# Nanobody interface with a small CPxCG-related zinc finger protein

The target was a small CPxCG-related zinc finger protein from Halobacteria.

Target sequence: MVERTYRCSNCLDNTVSRGFDVSHLSVTCGDCGEFARFVNDDVFEQYRAFEEAPPDHLEWDRLDRAEKFMISDQVVREGRSIEDFEITEA

Starting nanobody, numbered sequentially along the chain: QVQLQESGGGLVQPGGSLRLSCAASGFTFSDYWMSWVRQAPGEGREWVSSISKSGSLRYYADSVKGRFTIARDNVKNTLYLLMDSLKSDDTAVYYCARYDWLRDTYSWGQGTQVTVSS

Structure prediction before any mutation:
């Protein structure tokens, strides 16, 4: 069995461990009380990397947390290039 | 009550184009991610494209990238899918879906049939 850590995407403080390797799971967070997406630590680590060195072609600071996590998930878990994403002005 | 009404489907030849629309009501449209998901006969549902709340982030399945464009109009509460260079493999019922990212849950429309036939 492969042990993976998942982090609450609502509060970013709580983690849970499971014996499976998926992008996320949804459980009630014991810390913030929200039924929430817990992201795999590899997704969280990619999110942190982008927070420290934002992609040049995206206006990263204009994205909300959910958008940032989704980009991070697609890059690390699905093998997408960061150039596959675009921001369009309304 | 959440309502999603798809329209714009039909019969088209390979290489043709269609524009799907989805009228949303019963919720604050601009608070939600929206997606298009399709289901071919005898198959499971396949994610096609998603767009973030403001329309700032758009992404696509590899099978439709470069051919399909997702868009939204938060004033008219309408989601769009512009489909170009259609192939027979694109034949499916296309569903408009409201997506709750935090909970990873969908609310679905009734779907609109797209048939690509030579």
């Amino acid at each position: 069995m492969v042990e993976r850590t998942y982090r609450c995407s609502n509060c970013l403080d709580n983690t849970v461990s499971r014996g499976f390797d998926v992008s996320h799971l949804s459980v009630t967070c014991g810390d913030c009380g929200e039924f929430a997406r817990f992201v795999n630590d590899d997704v969280f680590e990619q999110y942190r990397a982008f927070e420290e060195a934002p992609p040049d072609h995206l206006e990263w600071d204009r994205l909300d947390r959910a958008e940032k996590f989704m980009i991070s998930d697609q890059v690390v878990r699905e093998g997408r290039s960061i150039e596959d994403f675009e921001i369009t002005e309304a | 009550q959440v309502q999603l009404q798809e329209s714009g489907g039909g019969l088209v030849q390979p290489g043709g184009s269609l524009r799907l629309s989805c009228a949303a009501s019963g919720f604050t449209f601009s608070d939600y991610w929206m997606s298009w998901v399709r289901q071919a006969p005898g198959e499971g549902r396949e994610w096609v494209s998603s767009i973030s709340k403001s329309g700032s982030l758009r992404y696509y399945a590899d099978s439709v990238k470069g051919r399909f464009t997702i868009a939204r109009d938060n004033v008219k509460n309408t989601l769009y899918l512009l489909m170009d260079s259609l192939k027979s493999d694109d034949t499916a019922v296309y569903y408009c879906a409201r997506y709750d990212w935090l909970r990873d849950t969908y609310s679905w429309g009734q779907g609109t049939q797209v048939t690509v036939s030579s």

All structures and effects on binding described here were computed predictions, not laboratory measurements.

## CDR2 and CDR3 side chains

Under the R58K edit, interaction with the target was predicted to be essentially unaffected. Binder R58, in CDR2, had rested against target T88 and hydrogen-bonded to it. The lysine mutant instead paired its backbone with that of target E86, an exchange that seemed roughly even. The starting design remained the running best.

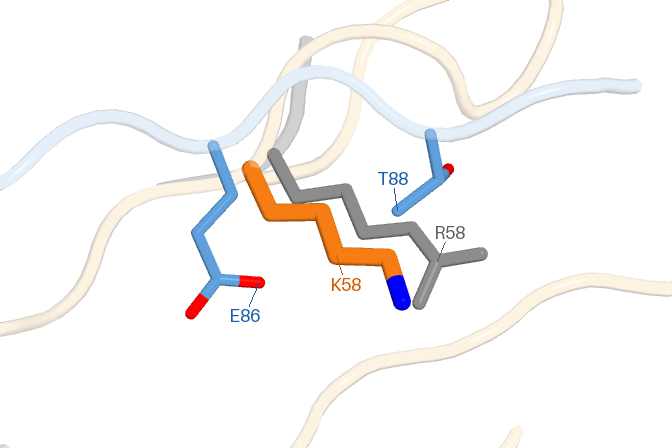
R58K beside target E86 and T88, with the old side chain in gray, the new one in orange and target residues in blue. In every panel, a dashed line is a polar contact in that particular model; a bond that most other predictions lack is treated as absent in the text.

What D104G did, basically, was reduce predicted binding sharply. In CDR3, binder D104 had lain against target H24, hydrogen-bonded to it and formed a salt bridge with target R37. The mutant could not be placed reliably on the target and was dropped. Glycine probably both removed a polar anchor and loosened the loop.

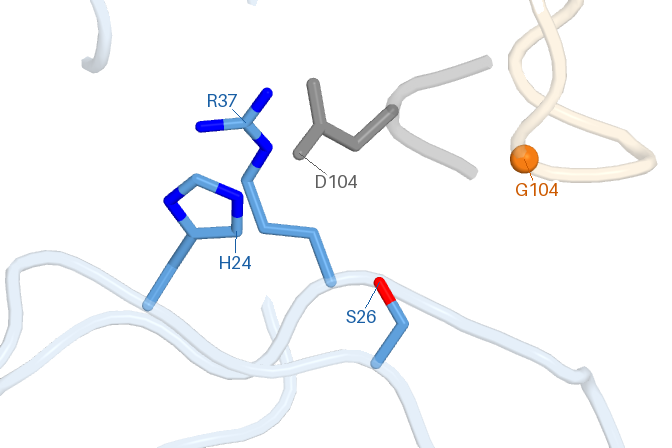
D104G laid onto the earlier design's pose, with target H24, S26 and R37.

Computationally, the binder carrying S52N bound comparably to the running best. Asparagine at this CDR2 position touched target E67 and hydrogen-bonded to it, as serine had, so one small polar group appeared to stand in for another. Among the shifts elsewhere, binder W47 met target R80, and the backbone of binder L102 bonded to target S26 in place of R37. The edit was not kept.

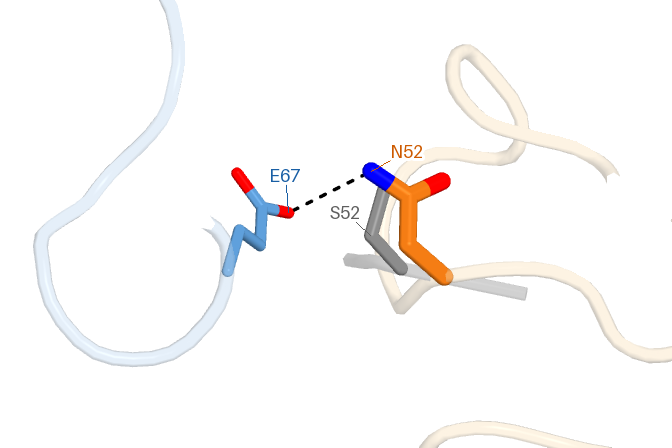
S52N beside target E67.

The computed effect of L57E/Y59V was strongly unfavorable for binding. In CDR2, binder L57 had nestled against target E67, I71 and F85, while binder Y59 covered target M70 and F85. The mutant had no dependable bound arrangement and was discarded. Glutamate would have put a negative charge beside an acid and a hydrophobic patch, and valine may have been too short to cover that patch, but the two effects were not separated.

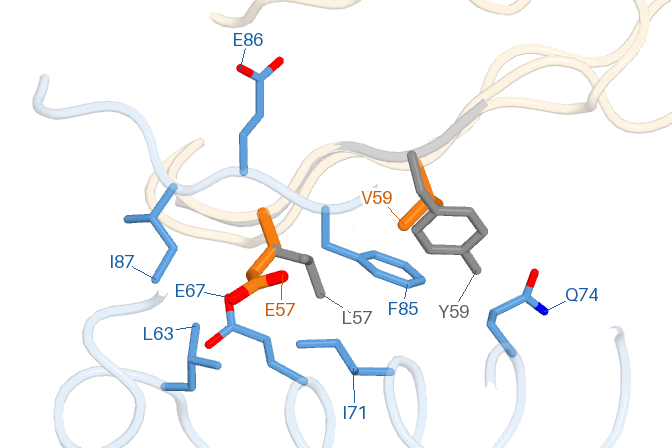
L57E/Y59V laid onto the earlier design's pose, with target L63, E67, I71, Q74, F85, E86 and I87.

Swapping in S52D/L102D left a far weaker predicted binder. Binder S52 had hydrogen-bonded to target E67, and binder L102, in CDR3, had leaned on target A36 while pairing backbones with target R37. The mutant's position on the target was uncertain. Aspartate could have repelled target E67 from position 52, or been costly to bury at position 102. Neither edit went forward.

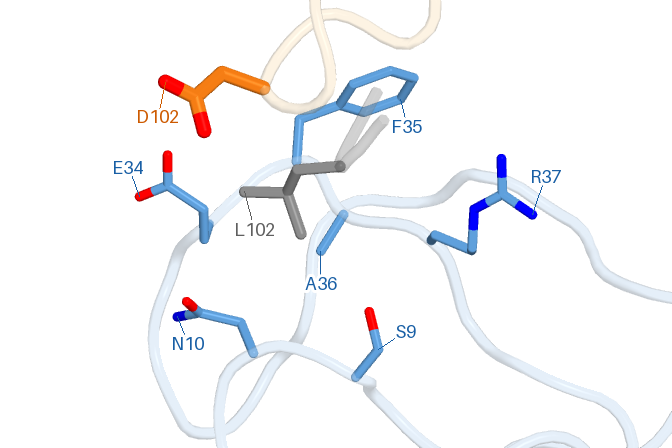
L102D laid onto the earlier design's pose, with target S9, N10, E34, F35, A36 and R37.

## Around target E67 and R37

When the binder carried S54R, its predicted affinity rose. Binder S54, in CDR2, had only grazed target E67. Arginine reached far enough to form a salt bridge with it, hydrogen-bonded to the backbone of target R62 and paired its own backbone with that of target A90. A long cation seemed to suit this acidic spot, even though binder R58 no longer lay against target T88. This mutant became the running best.

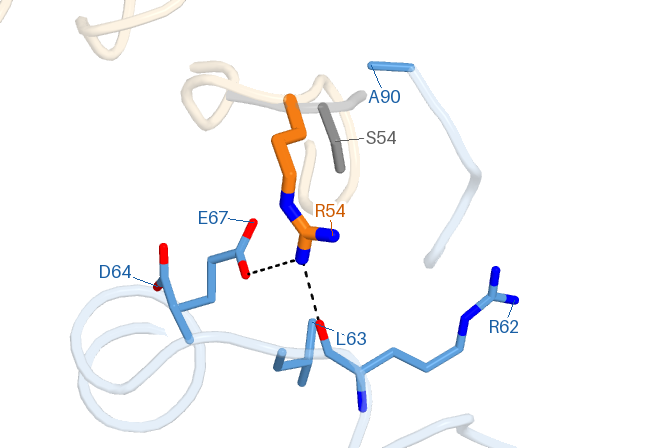
S54R with target R62, L63, D64, E67 and A90.

Under Y99G/R103K, the modelled interaction was heavily disfavored. In CDR3, binder Y99 had hydrogen-bonded to target R37, while binder R103 formed a salt bridge with target E34 and lay against F35. No trustworthy complex emerged, and the pair was dropped. Since lysine preserves the charge, losing the tyrosine seemed the likelier cause, although neither edit was tested alone.

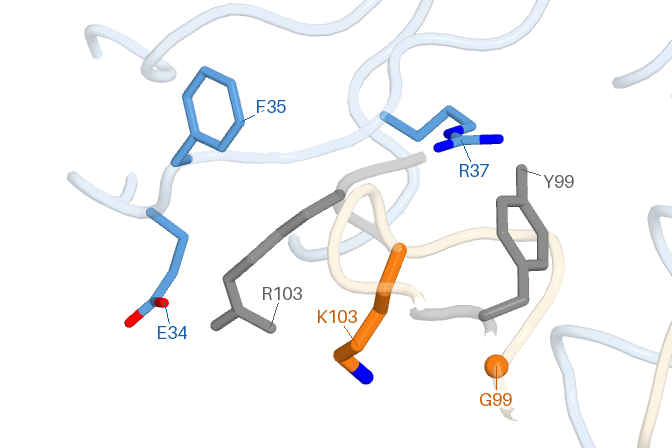
Y99G/R103K with target E34, F35 and R37.

What R54D/W101F did was cut predicted binding severely. Binder R54 had been paired with target E67, which aspartate would tend to repel. Binder W101, in CDR3, had fitted among target S9, R37, A66, F69 and M70, with a backbone hydrogen bond to R37, and a smaller ring might have filled that space less well. Either edit could explain why the mutant found no convincing placement, and both were discarded.

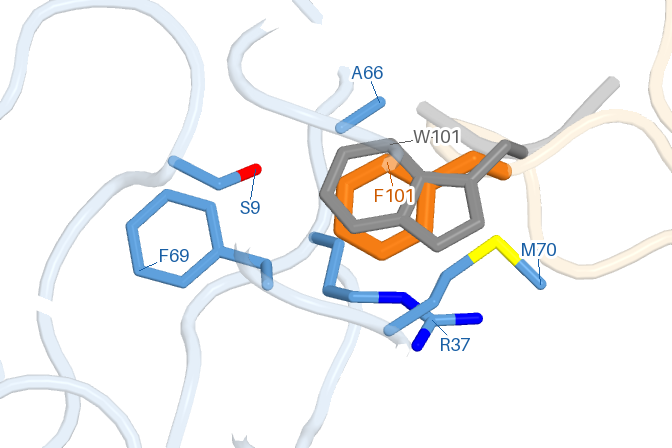
W101F with target S9, R37, A66, F69 and M70.

Computationally, the S52Y mutant bound about as well as the running best. Tyrosine gave up serine's hydrogen bond to target E67 and lay across target E67 and M70. Binder W47 and R58 gained contacts with target R80 and E86, respectively, while binder Y59 lost target M70 and binder W101 lost target S9 and F69. The bulky ring appeared to redistribute contacts without net benefit, so serine stayed.

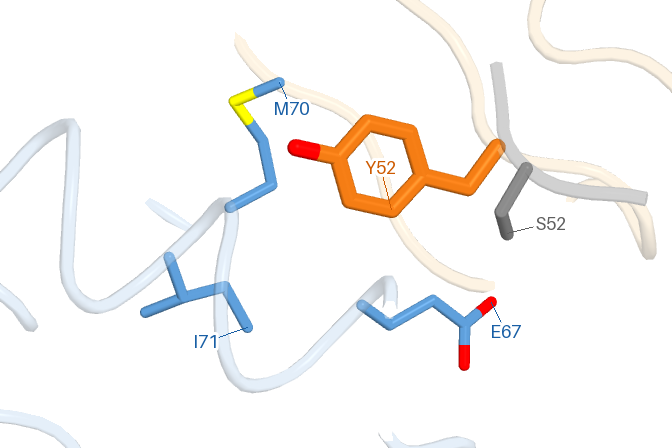
S52Y with target E67, M70 and I71.

## The target's C-terminal strand and the binder's three loops

For S56I/L102Q, the predicted effect on binding was favorable. In CDR2, binder I56 kept serine's backbone pairing with target T88 and added a hydrophobic contact with target I87. In CDR3, binder Q102 gave up leucine's contact with target A36, but hydrogen-bonded to the backbone of target R37 and, through its own backbone, to target S26.

Elsewhere, binder W47 met target R80, and binder R58 paired backbones with target E86 and settled against T88. Binder R103 and D104 lost their salt bridges to target E34 and R37. The gains apparently outweighed those losses, though neither edit could be credited alone. Both joined S54R in the running best.

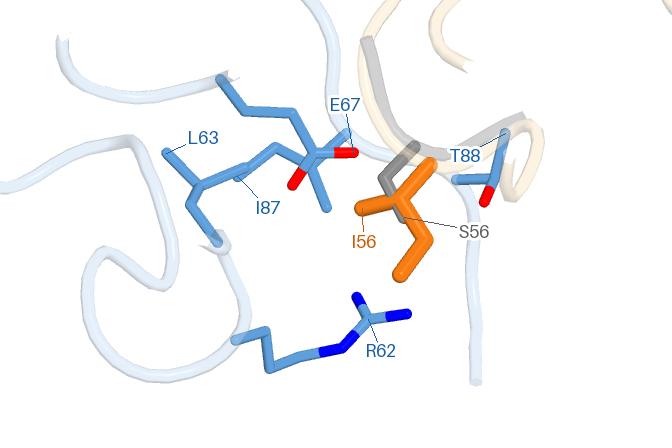
S56I with target R62, L63, E67, I87 and T88.

Swapping in D31N left an about equally good predicted binder. Neither residue at this CDR1 position made a lasting contact with the target, which probably explained why removing the charge mattered little. Binder Y60 picked up a contact with target E86, but the edit was not retained.

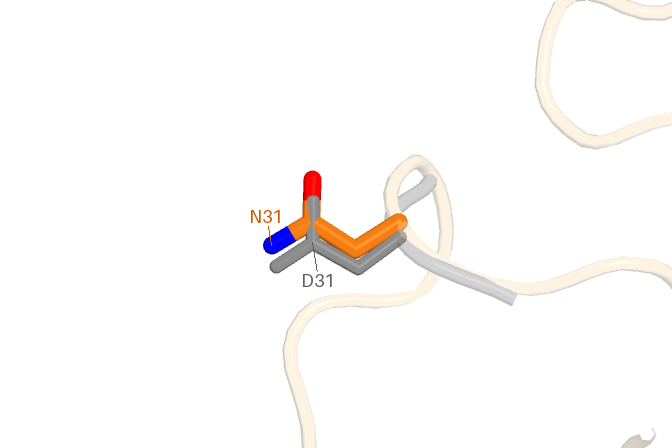
D31N, with no target residue close enough to be drawn.

When the binder carried Q102N, its expected affinity held steady. The shorter amide preserved the hydrogen bonds with target S26 and R37 and also touched target A36. Either neutral amide seemed able to serve here, and glutamine stayed in the running best.

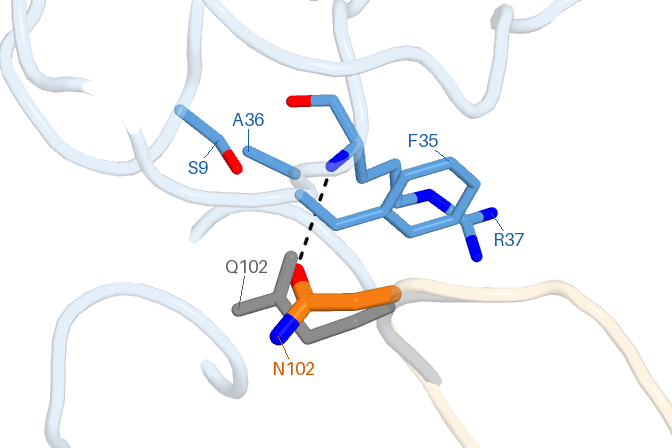
Q102N with target S9, F35, A36 and R37.

Under I56E, interaction with the target was predicted to be strongly disfavored. Glutamate still touched target I87 and gained a salt bridge with target R62, while binder D104 recovered its bridge to target R37. However, position 56 lost its backbone pairing with target T88, and binder K65 no longer rested on target D84. The new charge pairs may have been poor compensation for disturbing the strand pairing and partly burying an acid. Isoleucine was kept.

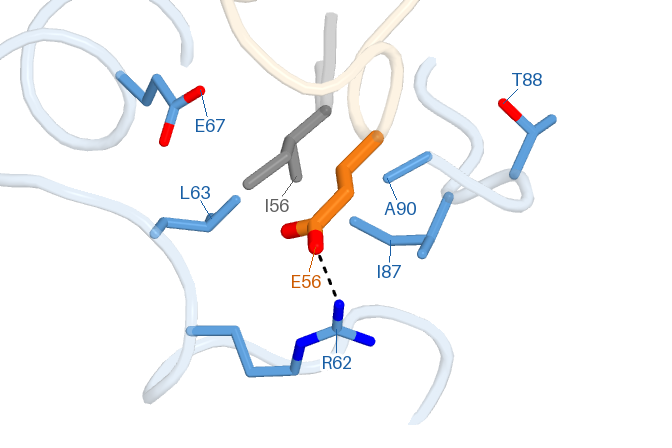
I56E with target R62, L63, E67, I87, T88 and A90.

## The target's M70 helix and the CDR2 region

What Y59L/R103F did was reduce modelled binding. Binder L59 retained tyrosine's contacts with target M70 and F85 but no longer reached Q74, while binder F103 lay on target F35 as arginine had. Binder Q102 gained contact with target A36. However, binder W47 lost target R80, binder L57 lost target F85, and binder R58 lost its backbone pairing with target E86. Losses clustered around position 59 suggested the leucine as the cause without isolating it. Neither edit was kept.

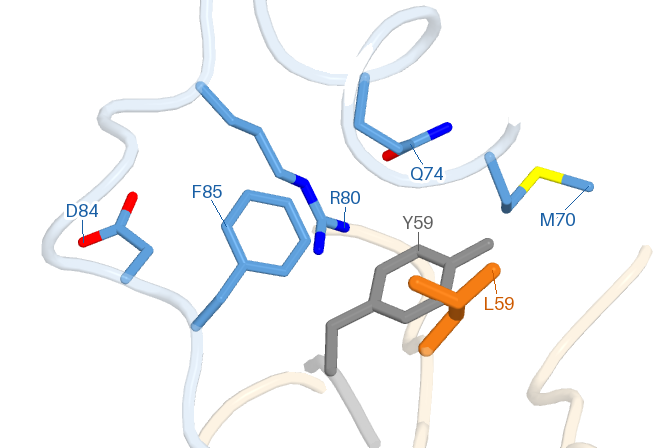
Y59L with target M70, Q74, R80, D84 and F85.

Computationally, the binder carrying W33K bound far less favorably than the running best. In CDR1, binder W33 had covered A66, E67 and M70 on the target helix, whereas lysine only brushed M70. Binder Y59 lost target Q74 and binder Y60 lost its backbone bond to target R80, although binder K53 gained a salt bridge with target D64. A flexible, charged chain seemed a poor replacement for the broad ring, and the edit was dropped.

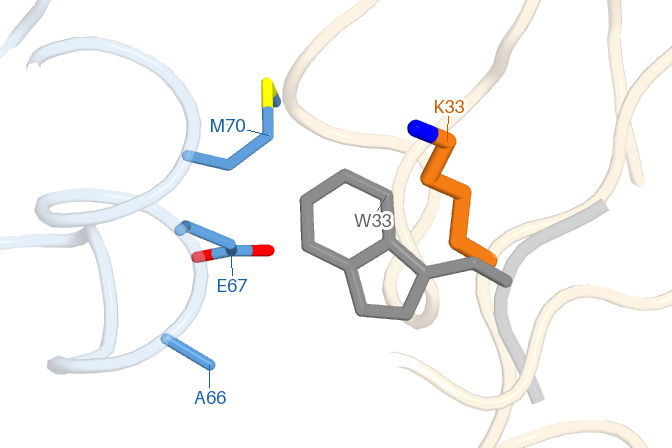
W33K with target A66, E67 and M70.

The computed effect of W33I/R58Y was roughly neutral for binding. Like lysine, isoleucine at binder position 33 made only glancing contact with target M70. Binder Y58 lost arginine's salt bridge with target E86 but kept the backbone pairing and spread across target E86, I87 and T88. That broader contact may have offset the missing tryptophan, or an uncharged residue at 33 may simply have been easier to accommodate than lysine. The running best was unchanged.

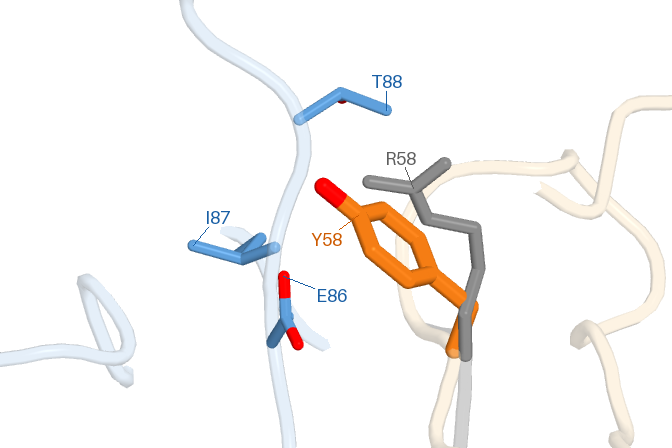
R58Y with target E86, I87 and T88.

Swapping in K53P left a stronger predicted binder. In the running best, binder K53 in CDR2 had no persistent target contact, and proline made none either. Farther along, binder R58 and Y60 settled against target E86, with Y60 adding a hydrogen bond, while binder W33 eased off target A66 and binder K65 no longer lay against target D84. These contacts did not clearly explain the gain, though proline may have stiffened the loop in a useful shape. The edit was carried forward.

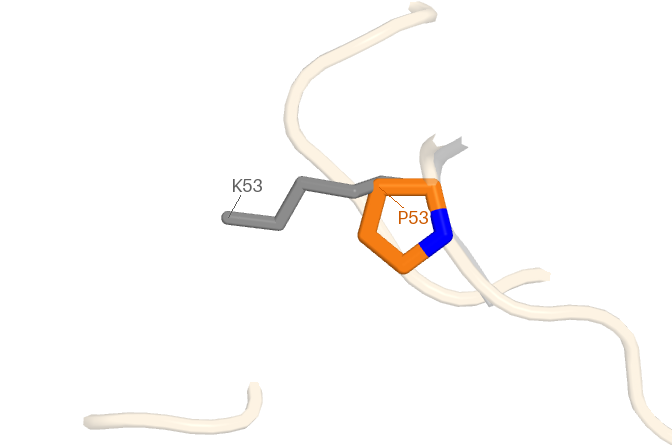
K53P, with no target residue close enough to be drawn.

## The interface as a whole

The best design overall carried K53P/S54R/S56I/L102Q. It was predicted to bind far better than the starting nanobody, and its interface was modelled with confidence.

Final sequence: QVQLQESGGGLVQPGGSLRLSCAASGFTFSDYWMSWVRQAPGEGREWVSSISPRGILRYYADSVKGRFTIARDNVKNTLYLLMDSLKSDDTAVYYCARYDWQRDTYSWGQGTQVTVSS

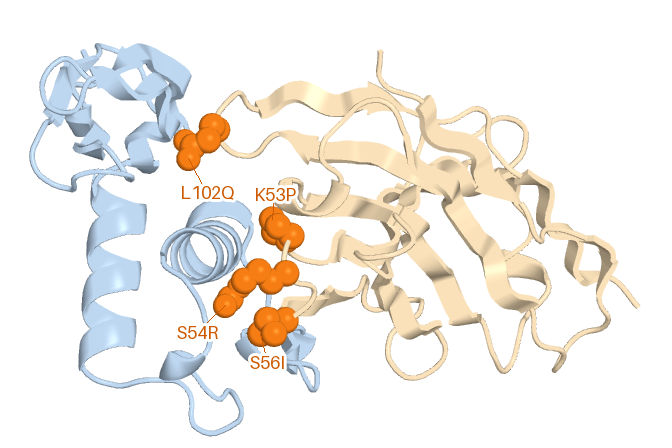
The whole final complex, with the target in pale blue, the binder in pale orange and side chains that differ from the start as orange spheres.

The predictions favored a CDR2 that paired its backbone with target E86 and T88 while covering the nearby hydrophobic surface. On the binder, that meant isoleucine at 56 against target I87, with leucine at 57 and tyrosine at 59 over target M70, I71 and F85. They also favored arginine at binder position 54, facing target D64 and E67, with proline just before it.

The preferred binder kept the large rings of W33 and W101 against the target helix. In CDR3 it kept Y99 and D104 as hydrogen-bonding partners for target R37 and H24, with a neutral amide at 102. Binder positions 31, 52 and 58 tolerated some variation.

The predictions argued most directly against glutamate at binder position 56, lysine at 33 and glycine at 104. Acids at 52, 54, 57 or 102 and smaller side chains at 59, 99 or 101 also looked best avoided, although that evidence came only from paired edits.